A phenylalanine on a strand of bacterial elongation factor P is the landmark of this site, ringed by side chains from both helices of a 66-residue minibinder. All structures and outcomes here are computed predictions, and no binding has been measured.

Target sequence: MFSINDLKIGTKIIFNNQPHQVIFVEHSKLGRGGSILRTKLKSLISSTTVEKTFAGAEKIQEAELVTKKAQYLYKDSPAGENNFYFMDSANFEQFSLSFLQIGKMADFLREGCEVDILNFQNEPINIQLPIKIILEITYTEPGFKGNTASTVLKPATLETGAQINVPLFLKEGDKIVIDTRTGAYVERG

Starting binder: LRREIARQRALIREMKTGFSQIEAEVGAKELSERQRRNFEDFSRRFYRMLGIYQDYLAALERAARQ

Backbone model:
């Protein structure tokens, strides 16, 4: 059981019988010695965000999650983005997660890549990506040559099919480092 | 249309490469009977889905010639 002092950004808790991750905290002290914690919680099952304020005496249940390795395989159709299929690396069972579960993280799944799968009560509920990944640009329009400043950006299509904005000096075939939390270009890979 | 064709070609190449890597890693292991059955089932599903992707690409290529 957690108290409000145990809740930090990244802490995983049970809220409304589902696992959530704390993504925002704000401590406040009420008069007469009470304290409260204002939070934003992101569901690890649906990726929806809710606000919850905890009173200082509230007990909060920790969510116990297990991370397992899987390989990303394919989606339900070449034009579809409803379901994404994985193979468990240990037992080779195939399972799927929906776009509602994984959301924008789908933009960074490369076919055949190994990913971490969050499991709750022995059921796969979501993926977890490394903070930084390397992907190849498959299409982008020519930009100014020799410009190493990255204050002007252009769209690029990645090997996963996703589009991001990159500096003008990058070209097709270049590998780049991407921050999976923001979806932004970081540096050359 | 030409951009989508190029994208689908790249996706199919990555699917094939990814599957080949998985096959190599699995082939180096001693599998239980359950693991073997699961991997064979996965392989059948993979090739079926690969065929669907290839048919979609072929349809795009036909559209580009018209």
């Amino acid at each position: 059981m957690f108290s409000i002092n145990d809740l930090k950004i990244g802490t995983k808790i049970i809220f409304n019988n589902q696992p959530h991750q704390v993504i925002f905290v704000e401590h406040s002290k009420l008069g007469r010695g009470g304290s409260i914690l204002r939070t934003k919680l992101k569901s690890l099952i649906s990726s929806t965000t809710v606000e919850k304020t905890f009173a200082g005496a509230e007990k909060i249940q920790e969510a116990e999650l297990v991370t397992k390795k899987a390989q990303y395989l394919y989606k339900d159709s070449p034009a579809g983005e409803n379901n994404f299929y994985f193979m468990d690396s240990a037992n080779f069972e195939q399972f799927s997660l929906s776009f509602l579960q994984i959301g924008k993280m789908a933009d960074f799944l490369r076919e055949g890549c190994e990913v971490d799968i969050l499991n709750f009560q022995n059921e796969p509920i979501n993926i977890q990506l490394p903070i930084k990944i390397i992907l190849e640009i498959t299409y982008t329009e020519p930009g100014f040559k020799g410009n190493t400043a990255s204050t002007v950006l252009k769209p690029a299509t990645l090997e996963t099919g996703a589009q991001i904005n990159v500096p003008l000096f990058l070209k097709e075939g270049d590998k780049i480092v991407i921050d999976t939390r923001t979806g932004a270009y970081v540096e050359r890979g | 249309l030409r951009r989508e064709i190029a994208r689908q070609r790249a996706l199919i190449r990555e699917m094939k490469t990814g599957f080949s890597q998985i096959e190599a890693e699995v082939g180096a292991k001693e599998l239980s009977e359950r693991q073997r059955r699961n991997f064979e089932d996965f392989s059948r599903r993979f090739y079926r889905m690969l065929g669907i992707y290839q048919d979609y690409l072929a349809a795009l290529e036909r559209a580009a010639r018209q």

Each round mutates the working design, the best binder so far.

Problem: Binder Tyr56, in helix 2, rests against target Pro78. What does Y56M do?

Solution: It scores below the working design. Met56 still reaches the proline, but binder Phe39 loses touch with target Phe92. A flat ring probably fits proline better than a flexible chain does.

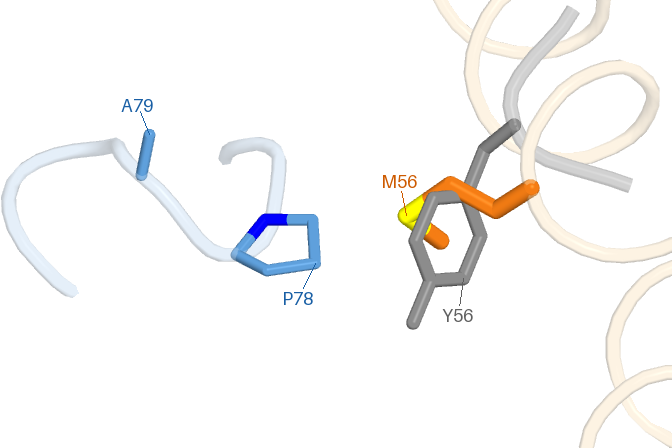
Y56M beside target Pro78 and Ala79, with the old side chain gray, the new one orange and the target's residues blue. Dashes in these pictures mark polar contacts in a single prediction; the text goes by what most predictions agree on, which may be fewer bonds.

Problem: Binder Arg3, in helix 1, touches target Tyr139. Binder Asn38, in helix 2, meets target Phe92 and hydrogen-bonds to the backbone of target Asn91. How do R3E and N38L fare together?

Solution: The pair is far inferior by the score, and the binder cannot be placed reliably. Leucine's side chain cannot make that hydrogen bond, but either mutation could be responsible.

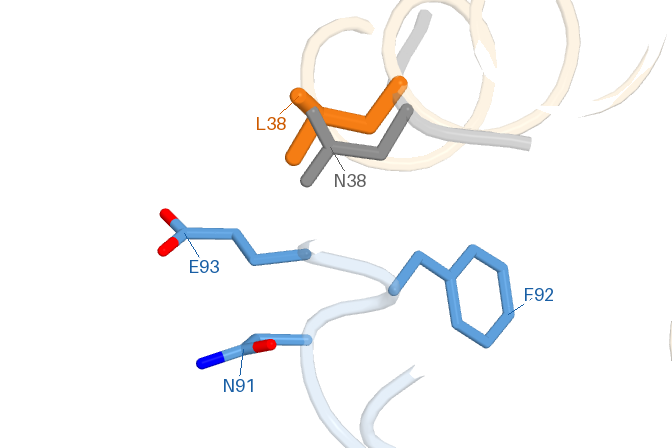
N38L near target Asn91, Phe92 and Glu93.

Problem: Midway along helix 2, binder Phe46 lies against target Tyr74. What follows from F46L?

Solution: It is predicted to weaken binding greatly, and no dependable arrangement emerges. Leucine is also hydrophobic, so the ring's size or shape seems to matter.

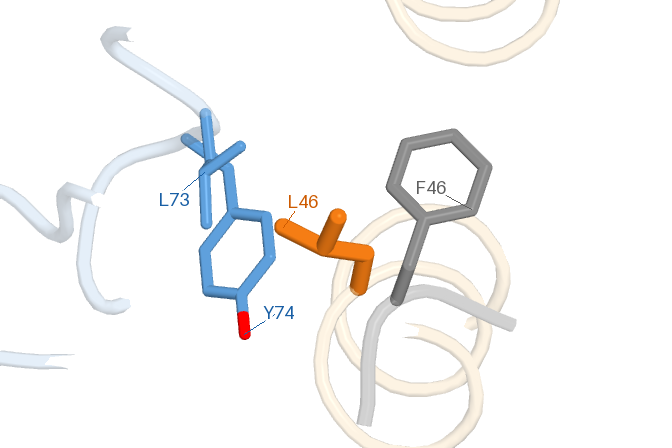
F46L overlaid on the earlier design's pose, with target Leu73 and Tyr74.

Problem: Lys29, in the binder's loop, grazes target Ser89. In helix 2, Tyr53 contacts target Ser77 and Pro78 and hydrogen-bonds to the backbone of target Lys75. What about K29A with Y53L?

Solution: The variant scores far below the working design, with its placement uncertain. Losing the tyrosine's ring and hydroxyl is the likelier cause, though neither mutation is tested alone.

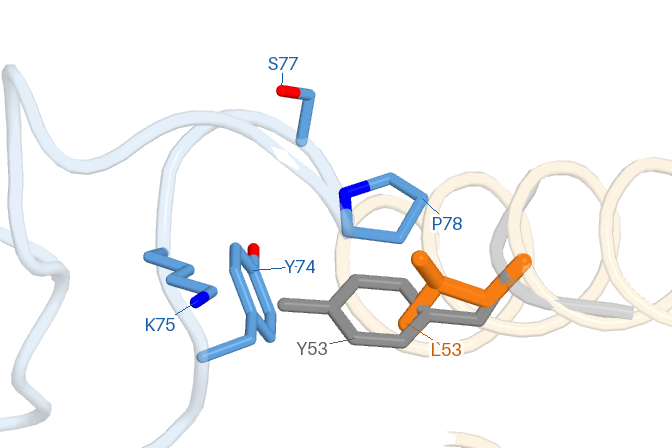
Y53L overlaid on the earlier design's pose, with target Tyr74, Lys75, Ser77 and Pro78.

Problem: Binder Phe42, in helix 2, sits on target Leu73 and Met87. How does F42W compare?

Solution: By the score it is inferior. Its contacts cannot be assigned with confidence, but tryptophan may be too bulky for this hydrophobic patch.

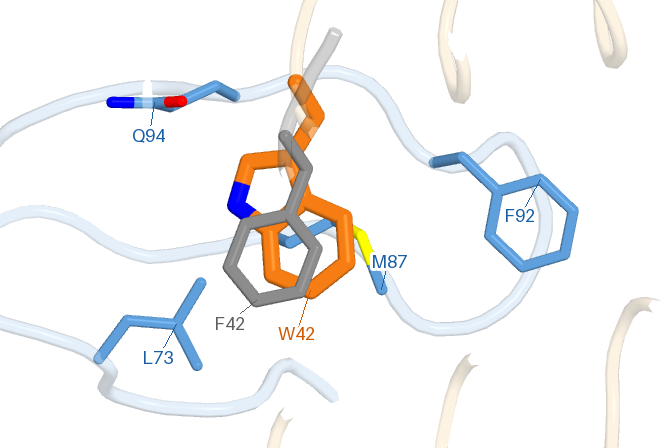
F42W among target Leu73, Met87, Phe92 and Gln94.

Problem: In helix 2, Phe39 presses on target Met87 and Phe92, while binder Tyr53 engages target Lys75, Ser77 and Pro78. What happens with F39M and Y53E?

Solution: Predicted binding weakens sharply, leaving no trustworthy model of the complex. Both rings are gone, and glutamate might be repelled by target Asp76, but these effects cannot be separated.

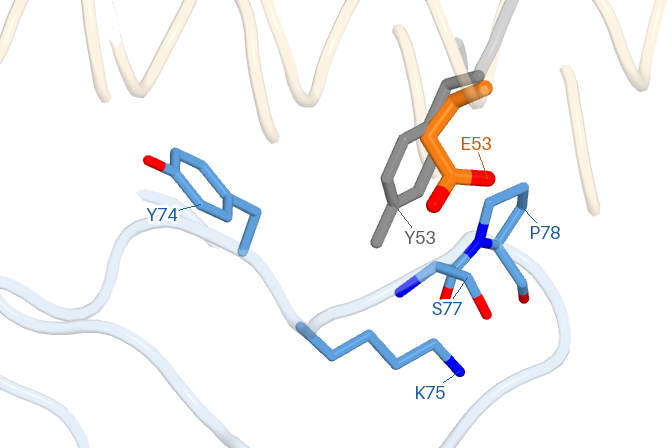
Y53E overlaid on the earlier design's pose, with target Tyr74, Lys75, Ser77 and Pro78.

Problem: Binder Arg45, in helix 2, leans on target Gln94. What does R45Q do?

Solution: It scores above the working design and is carried forward. Gln45 hydrogen-bonds to target Gln94, while binder Met15 loses contact with target Glu111. Pairing two neutral amides plausibly helps.

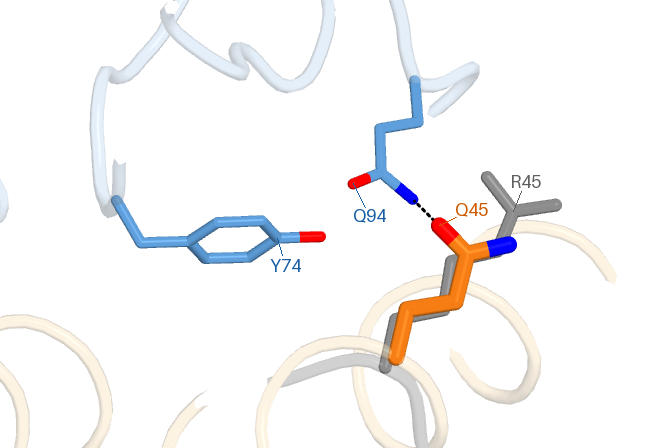
R45Q beside target Tyr74 and Gln94.

Problem: Binder Glu14, in helix 1, touches target Glu111 and lies near the similarly charged target Glu159. How does E14R fare?

Solution: The mutation is predicted to strengthen binding and is kept. Arg14 forms a salt bridge with target Glu111 and hydrogen-bonds to the backbone of target Glu159. These gains and the relief of repulsion apparently outweigh its closeness to the target's positive Arg110.

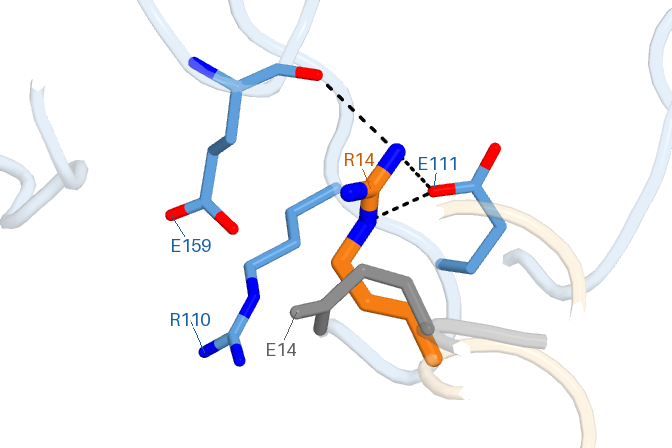
E14R among target Arg110, Glu111 and Glu159.

Problem: Binder Met49, in helix 2, lies across target Tyr74 and Asp76. What comes of M49N?

Solution: The score is about level, so methionine stays. Asn49 still meets target Tyr74 and hydrogen-bonds to the backbone of target Asp76. Losses elsewhere may offset this, as binder Gln8 gives up a hydrogen bond to target Pro78 and binder Leu11 leaves target Glu111.

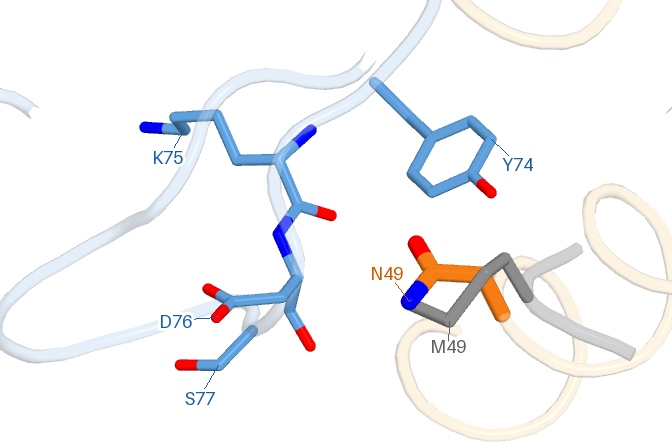
M49N near target Tyr74, Lys75, Asp76 and Ser77.

Problem: Binder Arg14 contacts target Arg110, Glu111 and Glu159, and binder Phe42 covers target Leu73, Met87 and Gln94. What do R14Y and F42V do together?

Solution: Predicted binding is essentially unchanged, and neither is adopted. Tyr14 loses the salt bridge but hydrogen-bonds to target Glu159. Binder Val42 reaches only target Met87, and binder Phe46 parts from target Leu73. The effects may be small or may cancel.

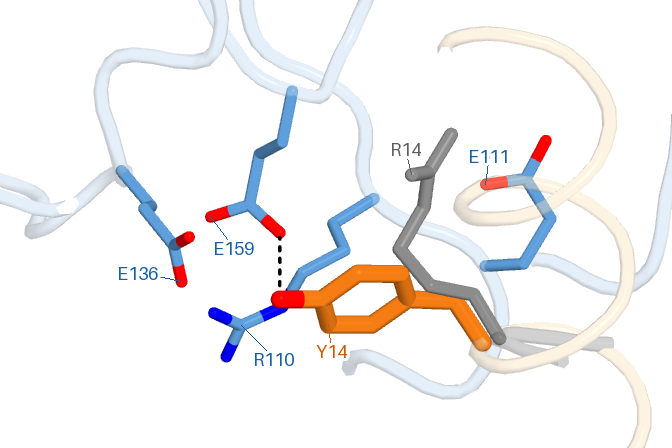
R14Y among target Arg110, Glu111, Glu136 and Glu159.

Problem: Near the start of helix 1, Arg3 now only brushes target Tyr139. How does R3H compare?

Solution: The two score about alike, and arginine remains. His3 makes no lasting target contact, suggesting that this position contributes little.

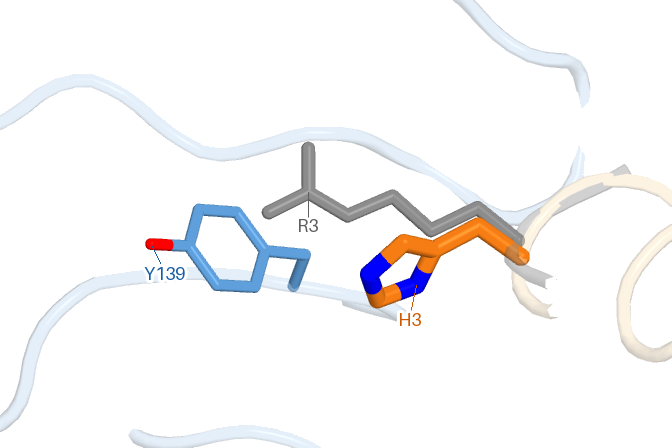
R3H near target Tyr139.

Problem: Binder Leu11, in helix 1, touches target Glu111, and binder Met49 meets target Tyr74 and Asp76. What follows from L11A with M49Q?

Solution: This combination is inferior by the score. Gln49 hydrogen-bonds to the target backbone at Lys75 and Asp76, but binder Ala11 hardly reaches target Glu111. In the binder, Met15 and Ile22 gain contacts while Phe19, Phe39 and Phe46 lose some. Lost hydrophobic packing may outweigh the new bonds, though neither mutation can be singled out.

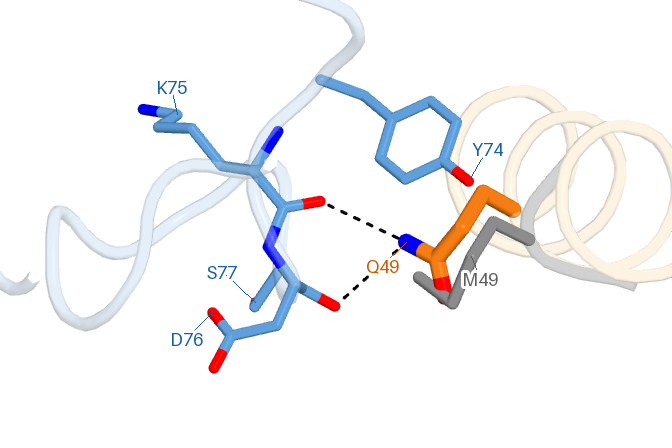
M49Q near target Tyr74, Lys75, Asp76 and Ser77.

Problem: Binder Arg14 still forms its salt bridge with target Glu111, and binder Phe42 still covers target Leu73, Met87 and Gln94. What about R14N with F42V?

Solution: The pair is superior by the score, and both enter the working design. Asn14 touches target Arg110 and Glu111 and hydrogen-bonds to target Glu159, while binder Val42 keeps only target Met87. Among other shifts, binder Arg13 gains a salt bridge with target Glu136. The R14Y round also included valine, so asparagine outperforms tyrosine in this setting, perhaps because a compact neutral group fits better among mixed charges.

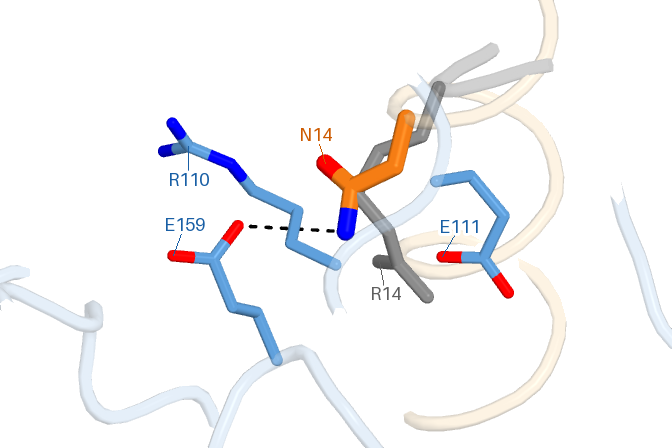
R14N among target Arg110, Glu111 and Glu159.

Problem: Ile22, in helix 1, contacts target Gln71, and Ile52, in helix 2, contacts target Pro78. How do I22L and I52V fare?

Solution: They score on a par with the working design, which stands. Both contacts persist, and binder Leu22 also reaches target Met87. These conservative swaps probably preserve the fit.

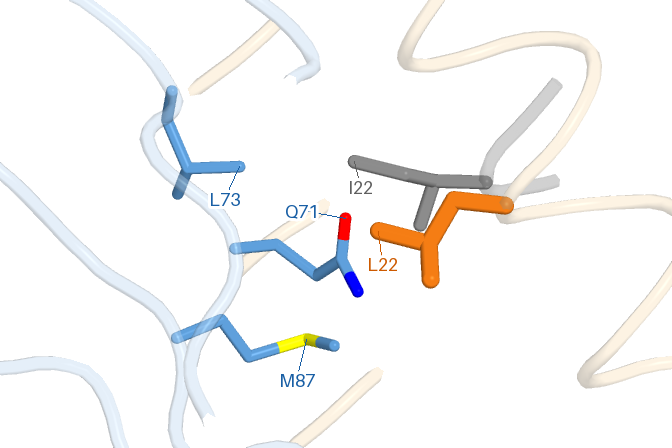
I22L beside target Gln71, Leu73 and Met87.

Problem: Leu31, in the binder's loop, rests on target Phe92. What does L31Y do?

Solution: Predicted binding hardly moves, and leucine stays. Tyr31 has no consistent target contact, so the original one may be dispensable or offset by gains at binder Gln8 and Gln35.

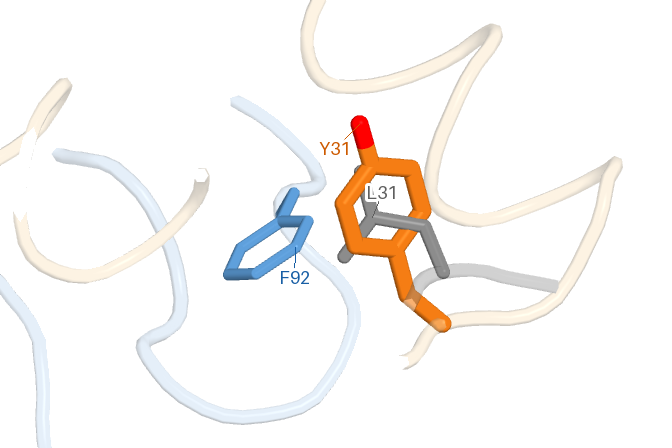
L31Y near target Phe92.

Problem: Val26, in helix 1, touches target Phe92, while binder Gln45 now just skims target Tyr74 and Gln94. What happens with V26L and Q45H?

Solution: The score is much the same, so neither is retained. Both new residues keep their predecessors' contacts. Binder Arg34 gains a salt bridge with target Glu93, and the contacts do not explain why this brings no benefit.

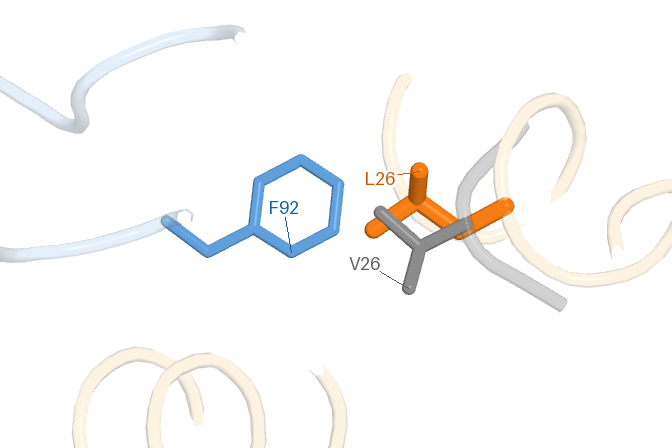
V26L beside target Phe92.

The best design overall carries E14N, F42V and R45Q relative to the start. It scores far above the start, and its interface is predicted with confidence.

Final binder: LRREIARQRALIRNMKTGFSQIEAEVGAKELSERQRRNFEDVSRQFYRMLGIYQDYLAALERAARQ

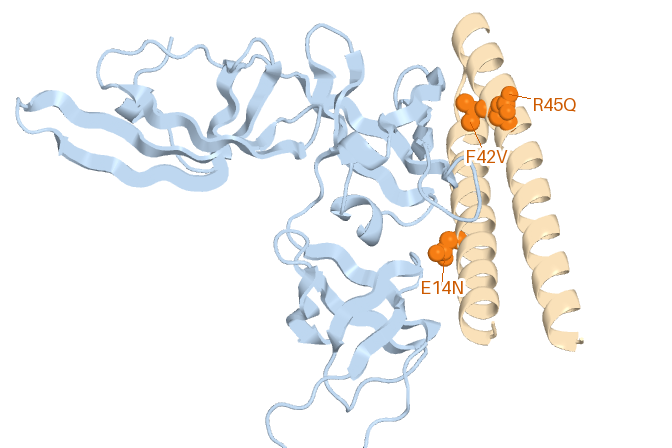
The final complex, with the target pale blue, the binder pale orange and side chains that differ from the start as orange spheres.

The predictions favor aromatic residues along binder helix 2: Phe46 on target Tyr74, Tyr56 on target Pro78 and, judging only from paired mutations, Tyr53 bonded to the target backbone at Lys75. Binder Asn38 and Phe39 around target Phe92 also seem worth keeping, although neither is tested alone.

At binder position 14, they favor a hydrogen-bond donor to target Glu159, best of all asparagine when accompanied by Val42. Binder position 42 accepts valine or phenylalanine against target Met87, position 45 prefers glutamine to arginine, and position 49 takes methionine or asparagine. Binder positions 22, 26, 31 and 52 tolerate the swaps tried. The modelled results argue against glutamate at 14, tryptophan at 42, removing the rings at 46, 53 or 56, and giving up hydrophobic packing for extra hydrogen bonds.